A binder for this site on a transposase IS200-like domain-containing protein faces a mixed surface: nonpolar side chains, which tend to be buried away from water, lie beside charged groups, which need either water or a polar partner. The site is formed by short helices, adjoining loops and the target's C-terminal tail. All structures and outcomes described here are computed, not measured.

Target sequence: MKLKKCKRFNDLNCAHELTFSCYKNQSFLTKERTRSYFIEAVVQAKEKHNFHLWAYVIMPEHVHMLIYPIYENYSISNILLSIKQSVSRKALIYLRKHNPDGLKWLATGQKHTPYRFWQDGGGYDRNVISREALIKMVDYIHNNPVRRGLVKNPEDWKWSSIKGWSGNGKGPIPIDIDSFPVI

Starting design, a 63-residue minibinder: KVPLRIFYKFLYEFYREVRKEGVDDSGFLDLVLKYLDVSKIKNEEDLLNFFEEMFEKYVKLMR

The starting design meets the target through its first two helices and the loop that follows them. Each round applies one or more changes to the best design so far, called the reference, and is judged against it.

## Round 1: L29R

L29R puts arginine in the binder's second helix, where leucine rests against target I135, K136 and D139. The variant scores below the reference and is set aside. The model cannot place it on the target with confidence, so its contacts are unknown. A long, positive side chain may be poorly suited to a spot beside nonpolar I135 and positive K136.

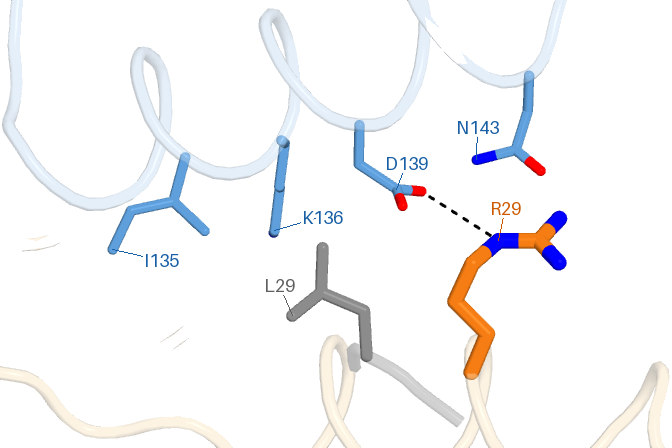
L29R near target I135, K136, D139 and N143, with the old side chain in gray, the new one in orange and target residues in blue. These views use one predicted model apiece and draw its polar contacts as dashes; a bond that most other predictions lack is treated as absent in the text.

## Round 2: K9L, Y15T, D30E and V38Y

Before these changes, binder K9 grazes target W165 and S166, Y15 hydrogen-bonds to and lies against target D139, D30 forms a salt bridge with target K136, and V38 touches target I183. The predicted effect is neutral, and the reference stands. L9 remains peripheral and E30 keeps the salt bridge. T15 has no lasting contact, whereas Y38 reaches target R131 as well as I183. A loss at position 15 may offset a gain at 38, or neither may matter much.

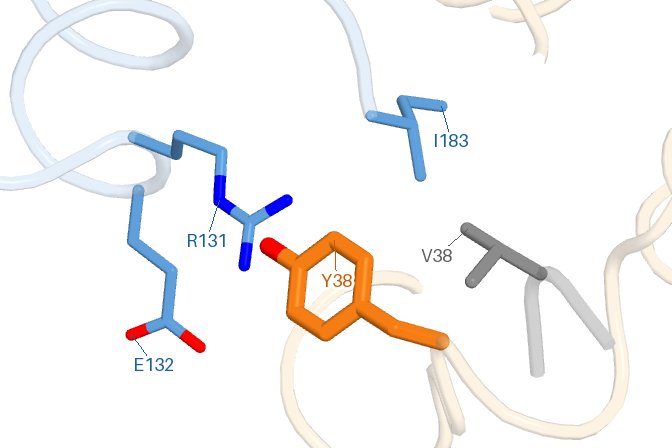
V38Y with target R131, E132 and I183.

## Round 3: R5E, Y12F, L29H and V38Y

Binder R5 skims target G164, W165, G167, I177 and D178, while Y12 hydrogen-bonds to target H142 and leans on I162 and S166. Binder L29 covers the target's I135 patch, and V38 meets its I183. With all four replaced, the design is predicted to bind far worse and is dropped. No reliable pose emerges. Y12F removes the hydroxyl available to H142, and L29H puts a polar ring at a packing position. Either could contribute, but their effects cannot be separated from the other changes.

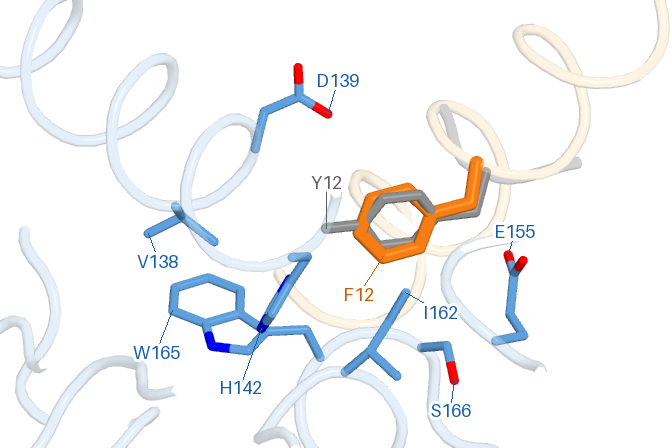
Y12F among target residues including H142, I162 and S166.

## Round 4: R5Y, K9L, Y15L and R19Y

All four changes fall in the binder's first helix. R5 and K9 only brush the target, Y15 hydrogen-bonds to target D139, and R19 does so to target N153. By the model, this design is much less likely to bind, and it is not kept. Its placement is too uncertain to assign contacts. Replacing two hydrogen-bonding residues at once is a plausible cause, although the helix also loses considerable positive charge.

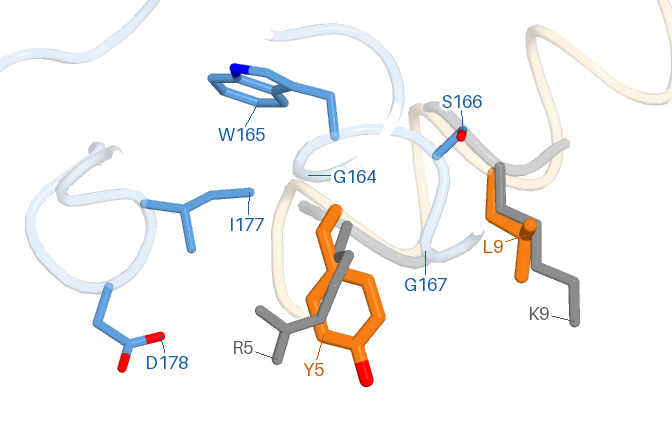
R5Y and K9L near target G164, W165, S166, G167, I177 and D178.

## Round 5: R5N

R5N shortens and neutralizes the binder side chain that loosely borders target G164, W165, G167, I177 and D178. The variant scores about level with the reference, so R5 stays. N5 makes only glancing contact with W165 and I177. Elsewhere, binder F7 gains contact with target I135, and binder L33 loses contact with target E132. The arginine's charge appears to contribute little in this design.

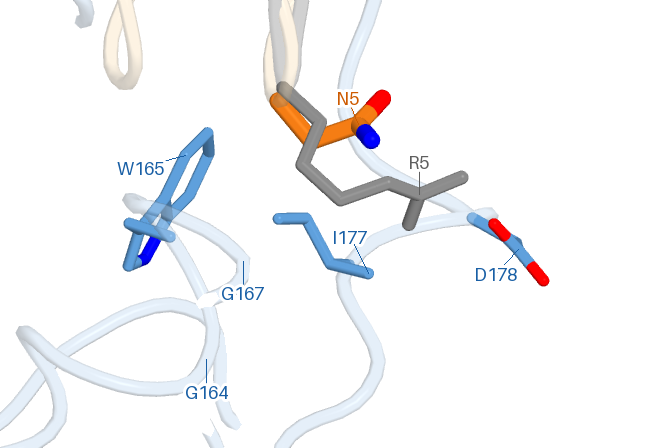
R5N with target G164, W165, G167, I177 and D178.

## Round 6: Y8F

Y8F removes the hydroxyl from a first-helix tyrosine that sits against target I135, V138 and W165 and hydrogen-bonds to the I135 backbone. The predicted effect is positive, and F8 enters the reference. The hydrogen bond is gone, but the ring keeps all three neighbors and also touches target D139. In a largely nonpolar pocket, the bond may not repay the cost of stripping water from the hydroxyl.

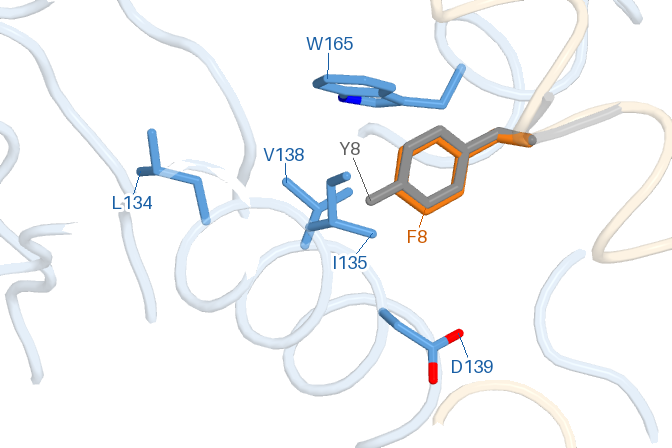
Y8F amid target L134, I135, V138, D139 and W165.

## Round 7: L29N

L29N substitutes a polar amide for the similarly sized binder leucine lying across target I135, K136 and D139. This design is predicted to bind worse, and leucine is retained. N29 touches D139 and hydrogen-bonds to it, but no longer meets I135 or K136. The new polar bond seems insufficient to make up for the lost nonpolar packing.

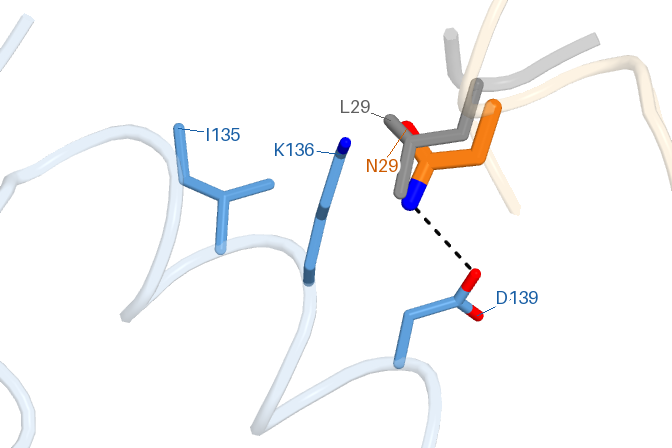
L29N beside target I135, K136 and D139.

## Round 8: L29M

L29M exchanges the same branched leucine, in contact with target I135, K136 and D139, for an unbranched nonpolar residue. It scores below the reference and is discarded. M29 keeps I135 and D139 but loses K136, while binder Y12 picks up target P154. Nonpolar character alone is apparently not enough here. Leucine's shape may fit better, and flexible methionine may give up more freedom on binding.

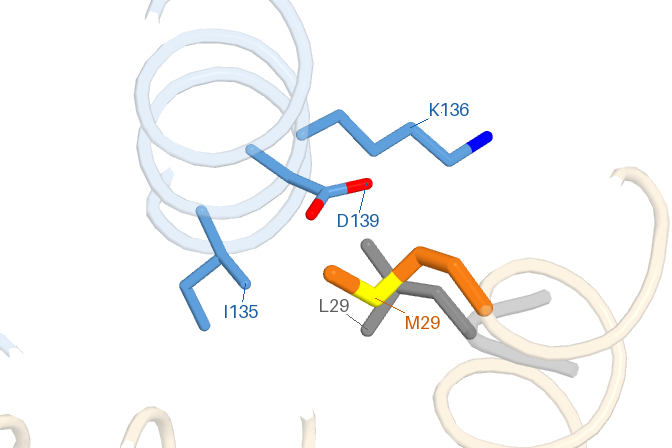
L29M with target I135, K136 and D139.

## Round 9: F8E

F8E places a carboxylate where the binder's phenyl ring meets target I135, V138, D139 and W165. The predicted effect is negative, so F8 remains. Of those contacts, E8 preserves only W165. The change probably leaves the nonpolar pocket underfilled, and it may bring a negative charge unfavorably close to D139.

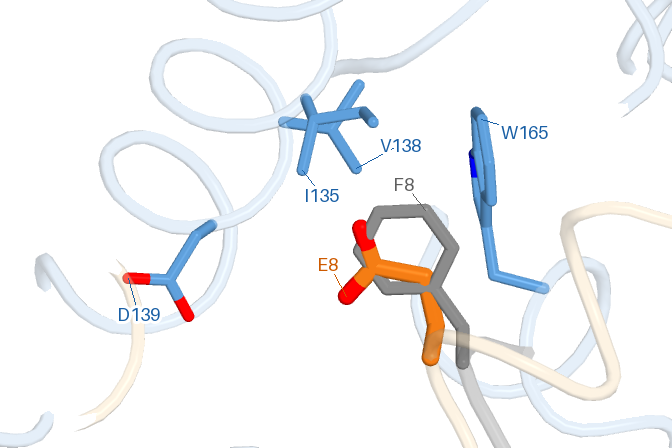
F8E near target I135, V138, D139 and W165.

## Round 10: Y15K

Y15K replaces the first-helix tyrosine that lies against target D139 and hydrogen-bonds to it. The model rates the variant more likely to bind, and it becomes the reference. K15 forms a salt bridge with D139. One helical turn away, binder R19 now rests on target N153 and gains a salt bridge with target E155. Charge pairing likely suits this acidic stretch, though part of the benefit may come through R19.

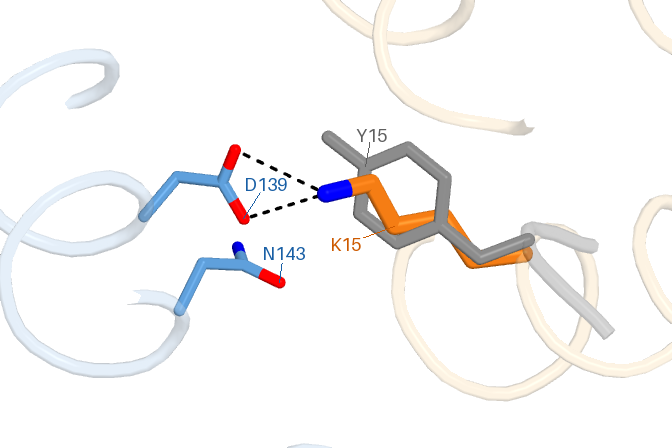
Y15K next to target D139 and N143.

## Round 11: F7V

F7V shrinks a first-helix residue that spans target I135, in a helix, and I183, at the end of the tail. The design scores below the reference, which keeps F7. V7 reaches only I183, and binder R19 loses its packing against target N153. Valine seems too short to link the two isoleucines as the ring does.

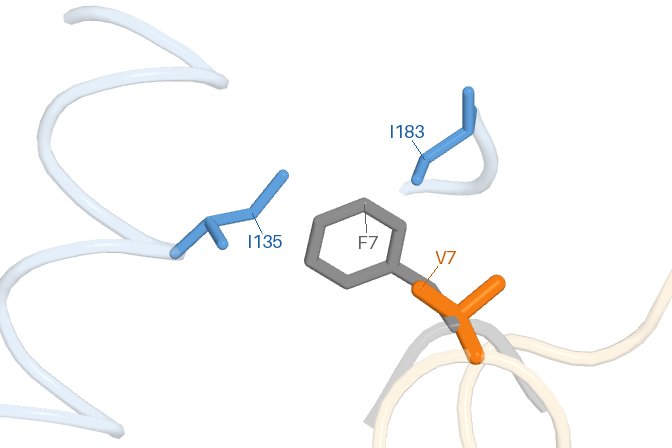
F7V with target I135 and I183.

## Round 12: K15R

K15R keeps the positive charge of the binder lysine paired with target D139, but spreads it over a broader, planar group. The variant is predicted to bind worse, and K15 is retained. R15 forms a salt bridge with the same aspartate, so the contacts do not explain the difference. Size or geometry may matter in addition to charge.

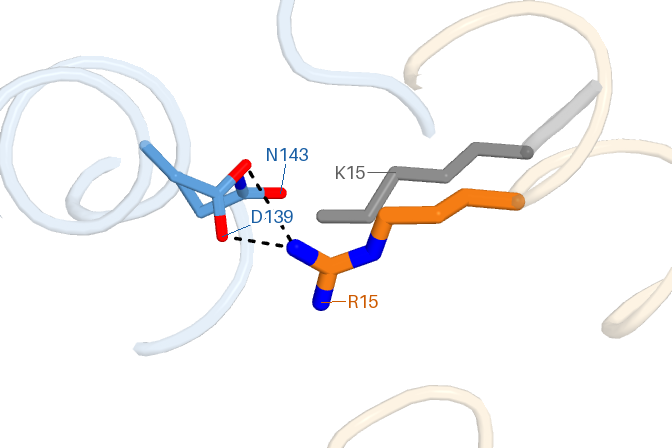
K15R beside target D139 and N143.

## Round 13: K9I, K15R, L29P and L33E

In the reference, binder K9 brushes target W165 and S166, and K15 pairs with target D139. Binder L29 and L33 share target I135 and K136, also touching D139 and E132, respectively. The predicted effect of the four changes is strongly negative, and none is adopted. The model finds no dependable bound arrangement. Proline may distort the second helix, and E33 would put a charge near acidic E132 in place of nonpolar packing. K15R is unfavorable alone, but the larger drop cannot be assigned to any single change.

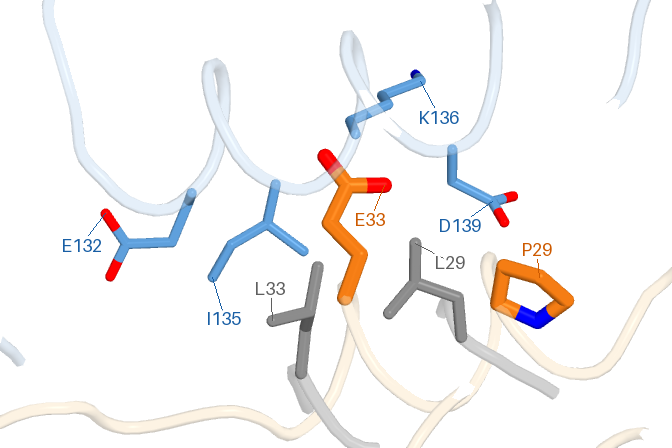
L29P and L33E with target E132, I135, K136 and D139.

## Round 14: F8P

F8P introduces proline into the binder's first helix, replacing the ring that now contacts target I135, V138 and W165. Binding is less likely, by the model, and the reference is unchanged. P8 touches only W165. Binder L4 gains target V182 and binder Y12 gains W165, while R19 no longer rests on target N153. Reduced filling of the pocket is a likely cause, perhaps compounded by proline's inability to donate a helical backbone hydrogen bond.

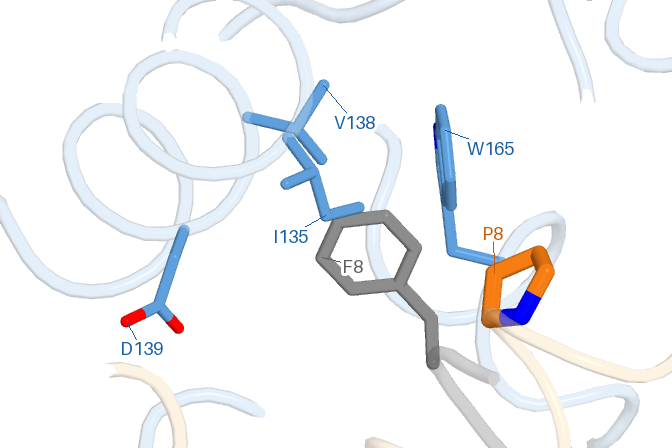
F8P among target I135, V138, D139 and W165.

## Round 15: F8I

F8I trades the binder ring seated against target I135, V138 and W165 for a branched aliphatic side chain. The design is predicted to bind about as well as the reference, which keeps F8. I8 holds V138 and W165, but both it and binder L33 lose contact with I135. Binder L4 gains a backbone-to-backbone hydrogen bond with target P181, which may compensate. Position 8 appears to need nonpolar bulk more than aromaticity.

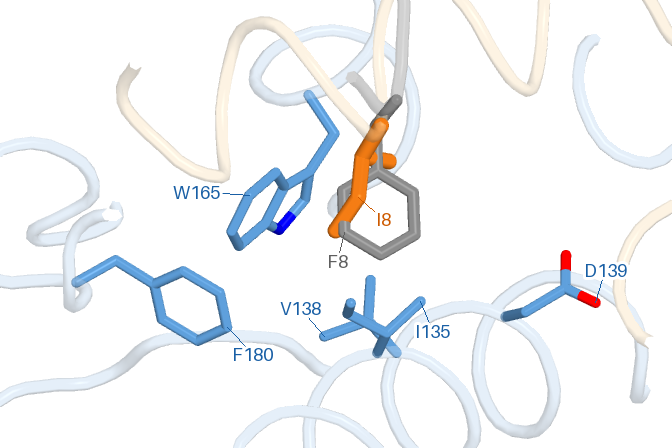
F8I with target I135, V138, D139, W165 and F180.

## Round 16: L4M

L4M lengthens a side chain near the start of the binder's first helix, where leucine currently touches target I135, F180, P181 and I183. The variant scores above the reference and replaces it. M4 gives up P181, keeps the others and adds target R131 and W165. Its longer, flexible chain probably fits better between the target's helices and tail. The same exchange is unfavorable at position 29, suggesting that local shape decides between these similar residues.

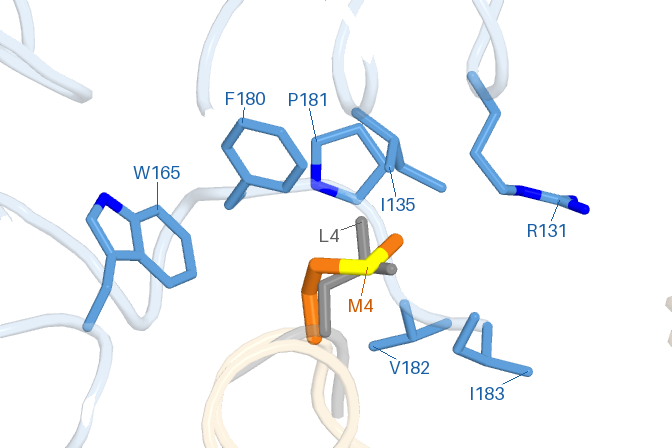
L4M surrounded by target R131, I135, W165, F180, P181, V182 and I183.

## Round 17: K9E, V18I, E52K and E56K

Of these binder residues, K9 lightly touches target W165 and S166. V18, in the first helix, and E52 and E56, in the third, have no persistent target contact. The combined predicted effect is positive, and all four changes are carried forward. E9 settles against target S166 and G167, while the other three remain off the interface. The new contact may help, as may altered packing or charge balance within the binder, but no change is tested alone.

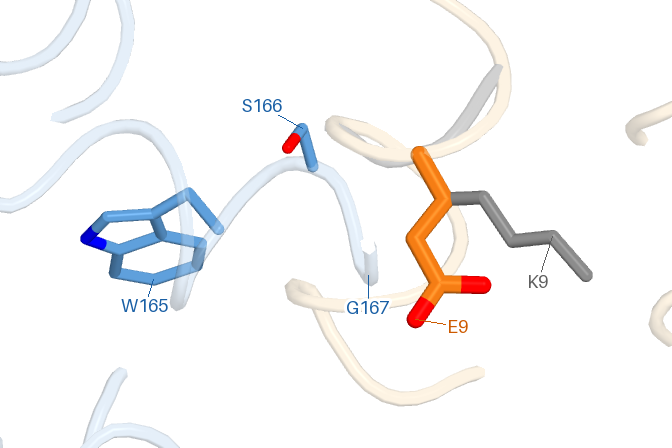
K9E near target W165, S166 and G167.

## The resulting design

The best design carries L4M, Y8F, K9E, Y15K, V18I, E52K and E56K. It scores far above the starting design, and its interface is predicted with confidence.

Final sequence: KVPMRIFFEFLYEFKREIRKEGVDDSGFLDLVLKYLDVSKIKNEEDLLNFFKEMFKKYVKLMR

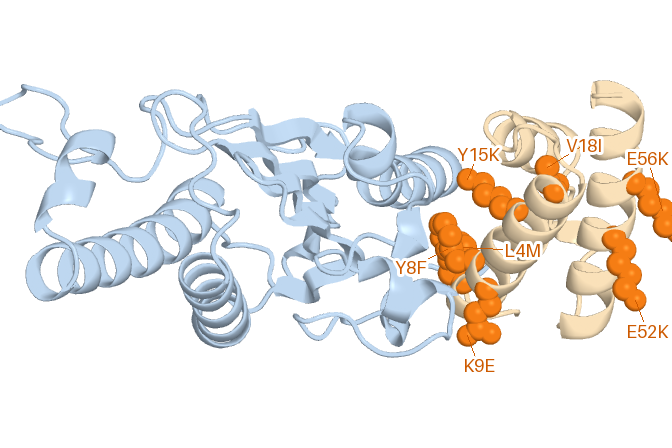
The whole final complex, with the target in pale blue, the binder in pale orange and side chains that differ from the start as orange spheres.

The predictions favor a nonpolar center over target I135, V138, W165, F180 and I183. On the binder, this means methionine at position 4, a large side chain such as phenylalanine at 7, and phenylalanine or isoleucine at 8. Leucine at 29 outperforms every replacement tried. Binder L33 extends this surface, and V2, V38 and I41 gather around target I183, although none of these is varied alone.

Around that center, the predictions favor matched polar partners, most clearly lysine at 15, over tyrosine or arginine, opposite target D139. The modelled interface also joins binder Y12 to target H142, R16 and R19 to target E155, and R19 to target N153, with their individual contributions untested. Peripheral positions 5 and 9 appear more tolerant, although R5 pairs with target D178 in the final design.

The changes to avoid, by the model, are charge or proline at positions 8 and 29, a small side chain at 7, and trading well-fitted nonpolar packing near target I135 for a hydrogen bond.